The target is glucose-inhibited division protein B from Chromatocurvus halotolerans.

Target sequence, possibly one domain of the protein: MRHAAIIVALLSLIACTGDNAADVTLAQLAAQQDDYAGRQVVVSGTLRSHPDPLHYWIEDDAYHRVELDFPGDLTGREGEPLTVRGRFRYQPDRGRSIKVVSLE

Starting antibody Fv, numbered sequentially along each chain: VH: EVQLVESGGGLVKPGGSLRLSCAASGFNVREYIMSWVRQTPEKRLEWVATIFPEGGWTYFPDSVQGRFTISRDNAKNSLYLQMNSLRAEDTAVYYCARASADVSGDPIDSWGQGTTVTVSS VL: DIVMTQTPLSLSVTPGQPASISCKSSQSIVDYFGFTDLNWYLQKPGQSPQLLIYLVSNRASGVPDRFSGSGSGTDFTLKISRVEAEDVGVYYCLQEDPGKYTFGGGTKVEIK

Backbone model:
């Protein structure tokens, strides 16, 4: 029972969307950005944008954020909850970003 | 084992149309960024189309924009390139390509064997 | 539009000697986030391209350590410290702007 429960819990965590993607929060990415750098992640937040130049990020209620690096247009979706899968990247003077694979 | 197998190439006259197929195995096309890349007779490699998972964004260089479309059929685990208004400069070997999910940068790491398209009078 | 220019167009190398291939972009390819998505591919005779180097300097799995990549901004180099017969083929650099790709013109490497 106990060993089966542990295995089921681990398999559930491993069965997140995308191969090898870590299911994380924006707070975890902010606190542990060096540990996650270069890893594929699945993370959710509220979509925000700014027009000059046009760019997007997602943020949580504590204003942890990650920039979205992708070629698409999310006009009209600002304020929506968004789940992002992609490659987490971090540079000390450039901040946190995700090279996006998919958005939901 | 990841495999990509292209088909549907052939000889077509200028102004004609052709539909290329790419049968994938060992992974689900719905989950990966997929592209078509062509190799000209001069051995230049040229990107011609990309499709993203979920949301379905597609991108094309100016040379084929408006003439080519890319799509996938998740049930058949297949990628397609619809080529319309074909020109002589579209003559090439067309490769199906997959971006990696295993390494940083997500580079293209898998290519099919290619299918040959010849556009001539 | 970014242009990737490779030099030389061809190399003829004595086995065991080094080779160096240049790839220059028409403008800086460092993205807003400080990353450079520049990759190198080898196409051996009769085969499809295979990944050698990603993100300027990282070797792909199974690529021997005689291959190395370097560079920044607009100037990038692939070096083969000791060319072997199996290294014959056409080498391409590739620049990515997420989902959009620009190839260099290719460099043919032959054994002398």
């Amino acid at each position: 029972m106990r060993h089966a429960a542990i295995i089921v819990a681990l398999l559930s965590l491993i069965a997140c969307t995308g191969d090898n993607a870590a299911d994380v929060t924006l707070a975890q990415l902010a606190a542990q950005q060096d540990d996650y750098a270069g890893r594929q992640v699945v993370v959710s937040g509220t979509l925000r944008s700014h027009p000059d130049p046009l760019h997007y990020w997602i943020e949580d209620d504590a204003y942890h954020r990650v920039e979205l690096d992708f070629p698409g247009d999310l006009t009209g979706r600002e304020g929506e909850p968004l789940t992002v899968r992609g490659r987490f990247r971090y540079q000390p003077d450039r901040g946190r970003s995700i090279k996006v694979v998919s958005l939901e | 084992e990841v495999q990509l197998v292209e088909s549907g190439g052939g000889l077509v006259k200028p102004g004609g149309s052709l539909r290329l197929s790419c049968a994938a195995s060992g992974f689900n096309v719905r989950e990966y960024i997929m592209s078509w890349v062509r190799q000209t007779p001069e051995k230049r490699l040229e990107w011609v189309a990309t499709i993203f998972p979920e949301g379905g964004w597609t991108y094309f260089p100016d040379s084929v924009q408006g003439r080519f479309t890319i799509s996938r059929d998740n049930a058949k685990n297949s990628l397609y390139l619809q080529m319309n208004s074909l020109r002589a400069e579209d003559t090439a070997v067309y490769y199906c390509a997959r971006a990696s999910a295993d390494v940083s940068g997500d580079p293209i790491d898998s290519w099919g064997q290619g299918t040959t398209v010849t556009v001539s009078s | 539009d970014i242009v990737m220019t490779q030099t030389p167009l061809s190399l003829s190398v004595t086995p065991g000697q080094p080779a160096s291939i240049s790839c220059k972009s028409s403008q800086s390819i460092v993205d807003y986030f400080g990353f450079t998505d520049l990759n190198w591919y080898l196409q051996k005779p009769g085969q499809s391209p295979q990944l050698l180097i990603y993100l300027v300097s990282n070797r792909a799995s199974g690529v021997p350590d005689r291959f190395s990549g370097s560079g920044s901004g607009t100037d990038f180099t692939l070096k083969i410290s000791r060319v072997e017969a199996e290294d014959v083929g056409v080498y391409y650099c590739l620049q990515e702007d997420p989902g959009k790709y620009t190839f260099g013109g290719g460099t043919k490497v032959e054994i002398k």

Every structure and binding outcome here is a computed prediction, and nothing has been measured.

Trial 1. Is there any predicted binding benefit from light E96D?

Result: None. It is a liability. Light Asp96 keeps the salt bridge that glutamate makes with target Lys99, and new contacts appear elsewhere. The shorter side chain may reach the lysine less comfortably, but the contacts do not explain the decline.

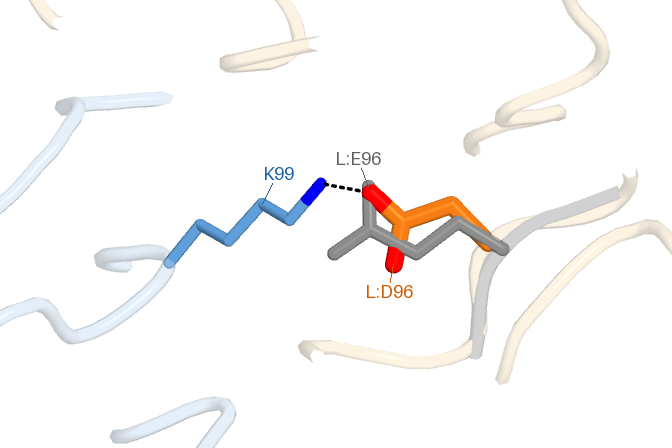
Light E96D beside target Lys99, with the old side chain gray, the new one orange and target residues blue. Dashes in these pictures mark polar contacts in a single prediction; only those that persist from model to model count as bonds in the text.

Trial 2. Is light Y32R good or bad for predicted binding?

Result: Good. Light Tyr32 hydrogen-bonds through its backbone to target Arg94. Arginine preserves that bond and adds a salt bridge to target Glu67, so pairing with this acid probably explains the gain. This variant becomes the current lead.

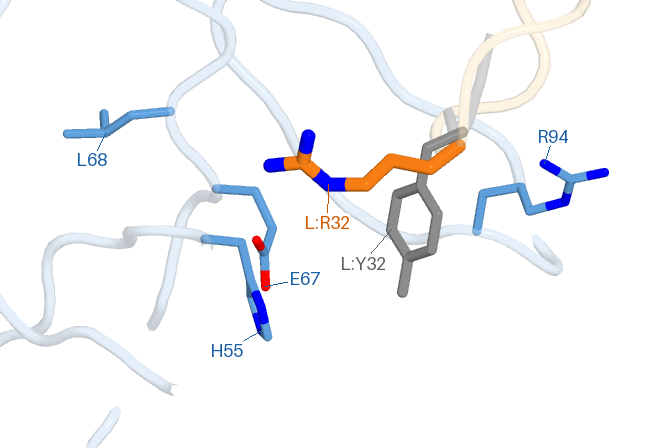
Light Y32R with target His55, Glu67, Leu68 and Arg94.

Trial 3. What is the predicted effect of heavy I33L/light F33R on binding?

Result: Negative, and strongly so. In the current lead, heavy Ile33 rests against target Val101, and light Phe33 lies across target Glu67, Asp69 and Ser97. The variant cannot be placed reliably on the target, so its contacts are unknown and neither substitution can be singled out.

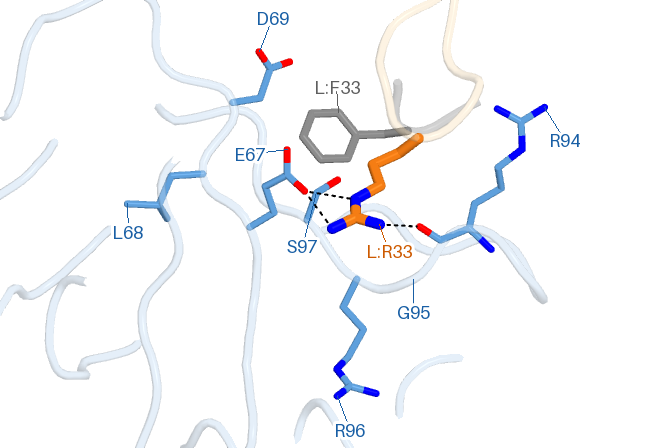
Light F33R near target Glu67, Asp69, Arg94 and Ser97.

Trial 4. Would light G34T be expected to bind less well than the current lead?

Result: Yes, far less well. Light Gly34 makes a backbone hydrogen bond to target Gln91. Threonine also bonds to Gln91 and leans on target Arg94, but light Asp31 loses its backbone bond to that arginine. This stretch of CDR-L1 may need glycine's small size or flexibility.

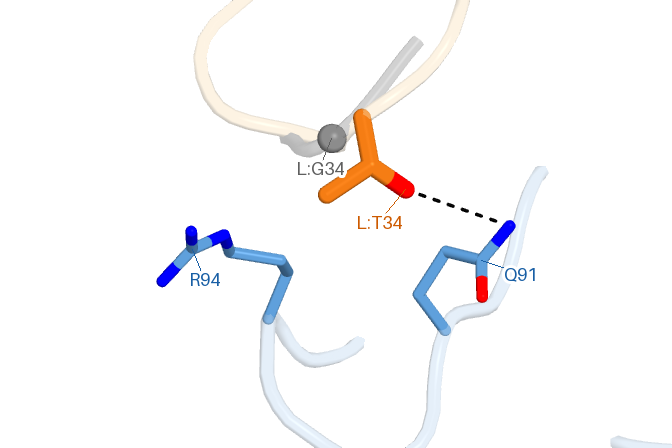
Light G34T with target Gln91 and Arg94.

Trial 5. Does heavy E31D bring any predicted benefit?

Result: No benefit, no harm. Either acid at heavy position 31 hydrogen-bonds to target Arg85 through its backbone, which may be why side-chain length matters little. The current lead stays.

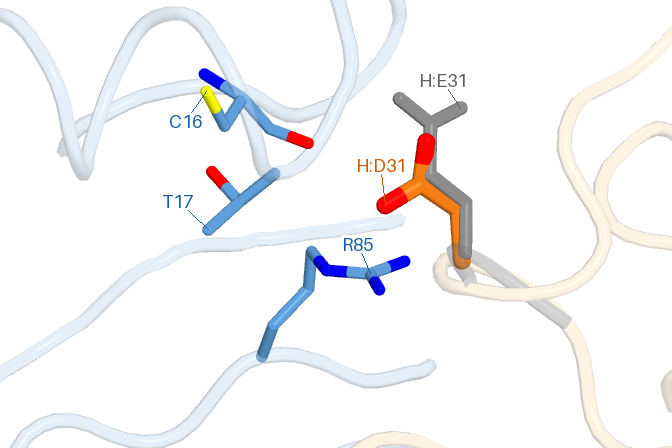
Heavy E31D near target Cys16, Thr17 and Arg85.

Trial 6. Good or bad for modelled binding: light P98Y?

Result: Bad. Light Pro98, in CDR-L3, only grazes the target. Tyrosine presses against target Phe70, Pro71 and Lys99 and bonds to the backbone of target Val100. However, other interactions disappear, including the salt bridge from light Asp37 to target Arg89. The ring may make room for itself at their expense.

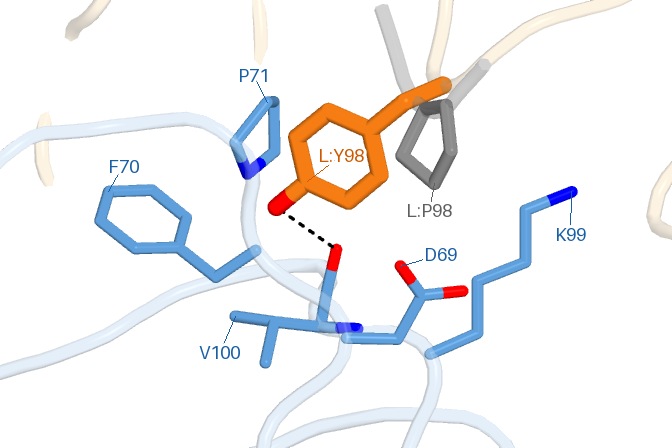
Light P98Y with target Phe70, Pro71, Lys99 and Val100.

Trial 7. What effect is heavy Y59H/S104F predicted to have on binding?

Result: Neutral. Heavy His59 stays against target Pro71 but lacks tyrosine's hydrogen bond to the backbone of target Gly72. Heavy Phe104 covers target Gly38, Arg87 and Arg89, where serine merely brushes Arg87, while light Asp37 loses its salt bridge to Arg89. Gains and losses may cancel, and neither substitution is kept.

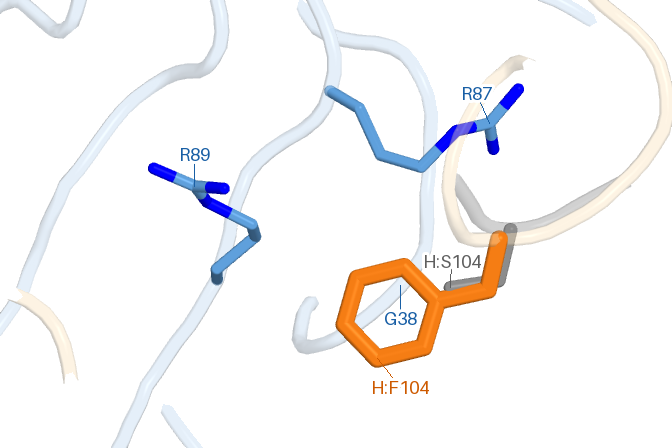
Heavy S104F with target Gly38, Arg87 and Arg89.

Trial 8. Is heavy E54R predicted to bind less well than the current lead?

Result: No, it is predicted to bind better. Heavy Glu54, in CDR-H2, sits close to another negative charge, target Glu104. Arginine turns that pairing into a salt bridge, and relief of the repulsion is a likely reason for the gain. The substitution joins light Y32R in the current lead.

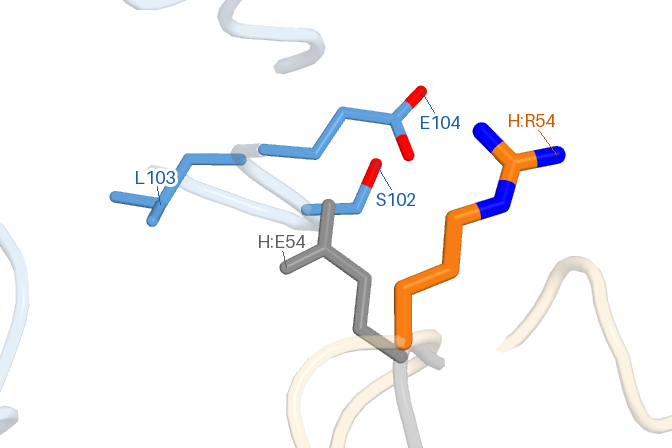
Heavy E54R with target Ser102, Leu103 and Glu104.

Trial 9. Is any binding benefit expected from heavy V103I?

Result: Neither benefit nor harm. Heavy Val103, in CDR-H3, makes a backbone hydrogen bond to target Arg87, whereas isoleucine only skims that residue. The bond seems dispensable here, and the current lead keeps valine.

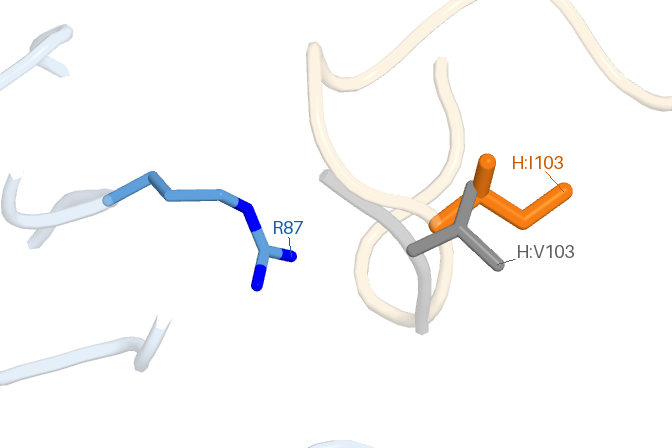
Heavy V103I beside target Arg87.

Trial 10. Is heavy W57Y/A101L good or bad for predicted binding?

Result: Neither good nor bad. Like tryptophan, heavy Tyr57 contacts target Phe70 and Gly72, but it trades target Asp73 and Leu74 for Leu103 and a hydrogen bond to Arg77. Heavy Leu101 retains alanine's backbone bond to target Arg87 and reaches target Val101. Heavy Glu31 loses a salt bridge to target Arg85, perhaps offsetting any gain. The pair is not carried forward.

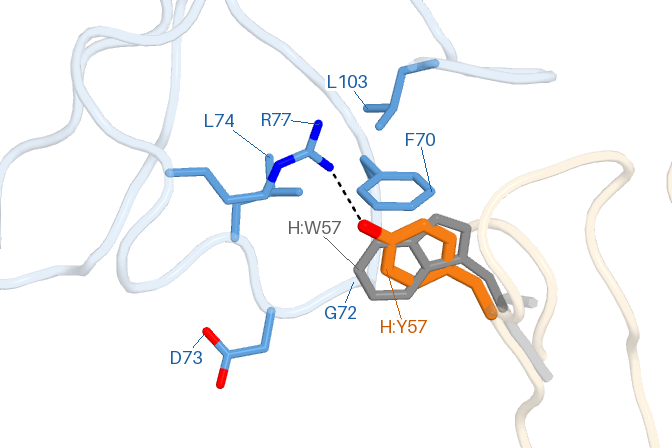
Heavy W57Y among target Phe70, Gly72, Asp73, Leu74, Arg77 and Leu103.

Trial 11. How does light E96D affect predicted binding in the current lead?

Result: Negatively. As in trial 1, the salt bridge to target Lys99 survives, so the contacts give no clear cause. The same outcome in a different background strengthens the case for glutamate's extra length.

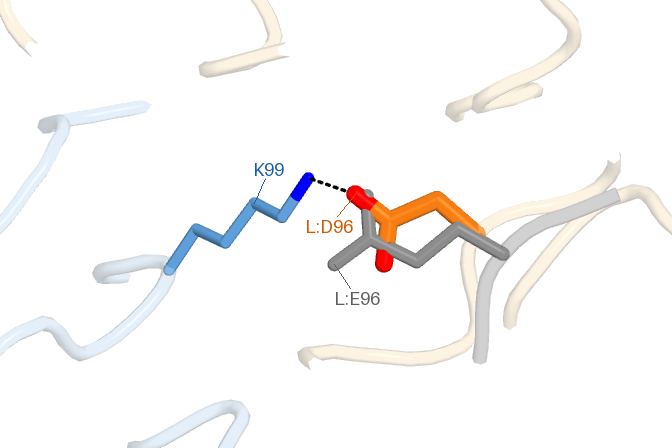
Light E96D beside target Lys99.

Trial 12. Would light P98I be expected to bind less well than the current lead?

Result: Yes, less well. Light Pro98 touches target Asp69, and isoleucine extends the contact to target Pro71 and Lys99, while heavy Phe52 and Trp57 lose some of their own contacts. With tyrosine also unfavorable, this position may need proline's compactness or rigidity.

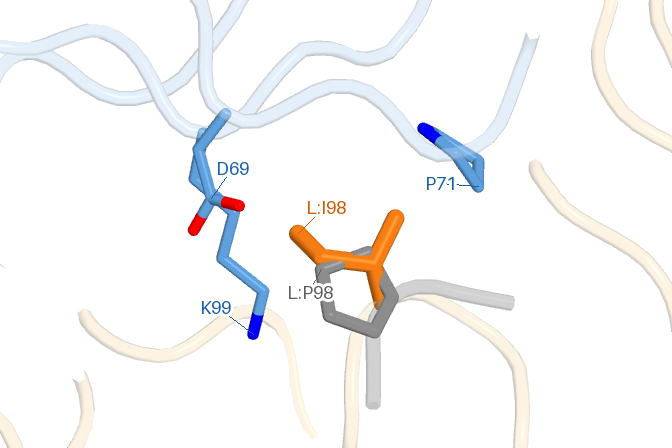
Light P98I with target Asp69, Pro71 and Lys99.

Trial 13. Is there any predicted benefit from heavy P53A/A101L?

Result: Yes, a predicted benefit, and both substitutions enter the current lead. Heavy Pro53 rests on target Val101 and Ser102. Alanine, which has the backbone NH that proline lacks, forms a main-chain hydrogen bond with Val101. Heavy Leu101 keeps the backbone bond to target Arg87 and adds contact with target Asp19 and Val101, and heavy Phe52 also settles against Val101. The closer fit may outweigh the lost salt bridge between heavy Arg54 and target Glu104, though neither substitution is tested alone.

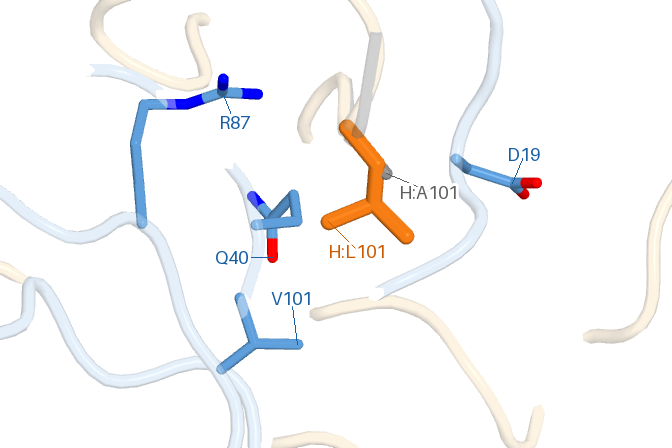
Heavy A101L with target Asp19, Gln40, Arg87 and Val101.

Trial 14. Good or bad for modelled binding: heavy A53P/V103D?

Result: Bad. Restoring heavy Pro53 removes the main-chain bond to target Val101, and heavy Phe52 loses contact with target Val100 and Val101. Heavy Asp103 keeps valine's backbone bond to target Arg87 but forms no salt bridge. This points toward the proline, although the aspartate may share responsibility.

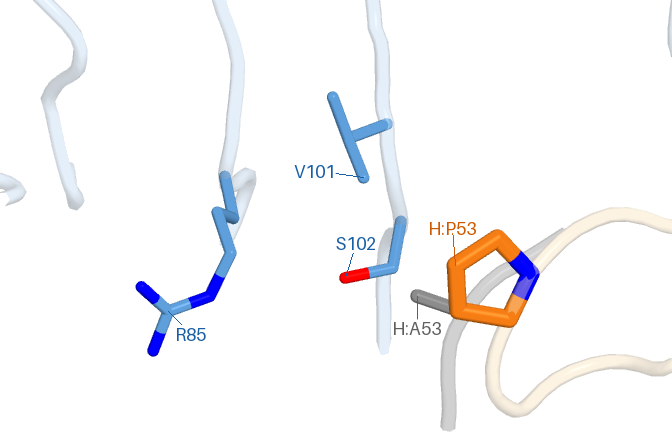
Heavy A53P with target Arg85, Val101 and Ser102.

Trial 15. What is the predicted effect of heavy G105R/light D37Y?

Result: Negative, by a wide margin. Heavy Arg105 gives up glycine's backbone bond to target Lys99 and only grazes target Arg87. Light Tyr37 replaces aspartate's salt bridges to target Arg89 and Lys99 with a hydrogen bond to the former and contact with the latter. Adding positive charge and removing negative charge probably both suit this basic patch poorly, but their effects cannot be separated.

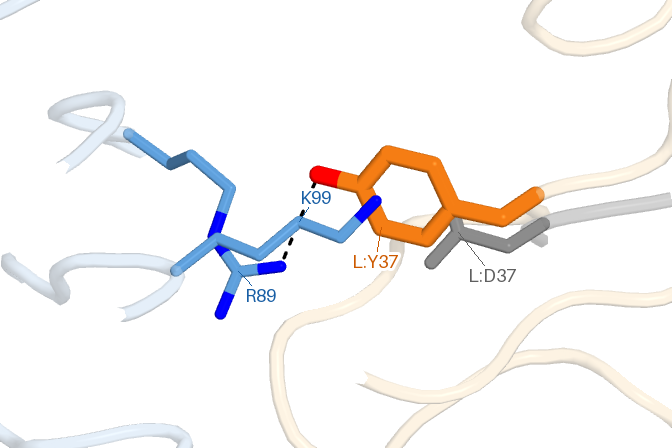
Light D37Y with target Arg89 and Lys99.

Trial 16. Is light D31R/F35W expected to bind less well than the current lead?

Result: No, about as well. Light Asp31 pairs with target Arg89 but sits near target Asp69. Arginine reverses this, pairing with Asp69 while approaching the like charge of Arg89. Light Trp35 keeps phenylalanine's contacts with target Arg89 and Gln91 and adds Arg94, as the loop's backbone bonds rearrange. The exchanges appear to balance, and the current lead stays.

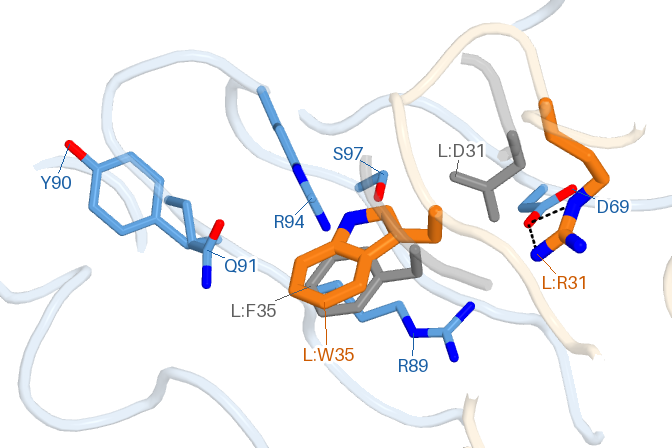
Light D31R/F35W with target Asp69, Arg89, Gln91 and Arg94.

Trial 17. Does heavy A53R/light F33S offer any predicted benefit?

Result: None. It is a liability. Heavy Arg53 retains the main-chain bond to target Val101 and bonds to target Ser102, but brings positive charge near target Arg85. Light Ser33 hydrogen-bonds to target Ser97 and touches Arg89, yet loses the ring's contact with target Glu67 and Asp69. Either substitution could account for the decline.

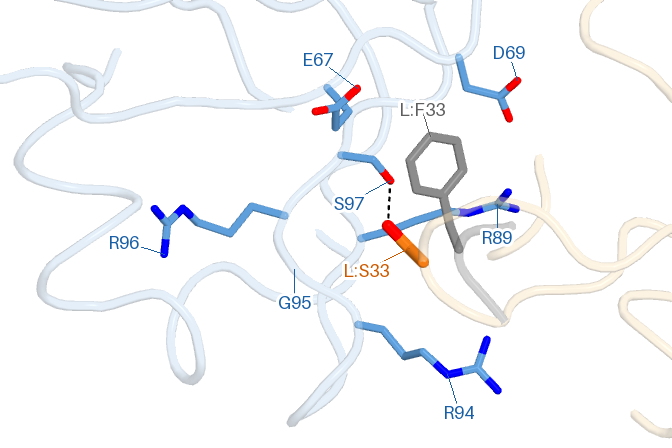
Light F33S near target Glu67, Asp69, Arg89 and Ser97.

The best design comes from trial 13 and carries heavy P53A/E54R/A101L and light Y32R. It is predicted to bind far better than the starting antibody, with a confidently modelled interface.

Final sequence: VH: EVQLVESGGGLVKPGGSLRLSCAASGFNVREYIMSWVRQTPEKRLEWVATIFARGGWTYFPDSVQGRFTISRDNAKNSLYLQMNSLRAEDTAVYYCARASLDVSGDPIDSWGQGTTVTVSS VL: DIVMTQTPLSLSVTPGQPASISCKSSQSIVDRFGFTDLNWYLQKPGQSPQLLIYLVSNRASGVPDRFSGSGSGTDFTLKISRVEAEDVGVYYCLQEDPGKYTFGGGTKVEIK

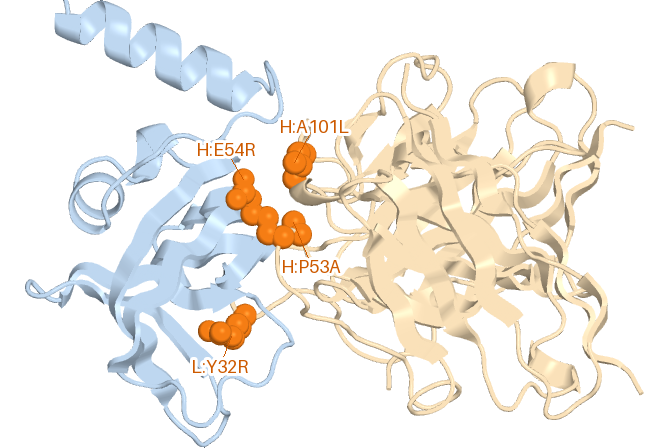
The final complex, with the target pale blue, the antibody pale orange and side chains that differ from the start as orange spheres.

Against this target, the predictions favor matching charges locally. Arginine suits light position 32, beside target Glu67, and heavy position 54, where it replaces an acid near target Glu104, even though that salt bridge does not persist. The basic patch of target Arg87, Arg89 and Lys99 is met by heavy Asp106, light Asp37 and light Glu96, the last preferred over aspartate.

Around target Val101, the predictions favor heavy Ala53, with its backbone free to bond, together with hydrophobic heavy Leu101. Heavy Ile33 shares that contact, while aromatic heavy Phe52, Trp57 and Tyr59 cover the target loop around Pro71.

The predictions argue against bulkier residues at light Gly34 and Pro98, where added contacts come with losses elsewhere. Light Phe33 and Asp37 and heavy Ile33 and Gly105 also look worth preserving, although that evidence comes only from paired substitutions.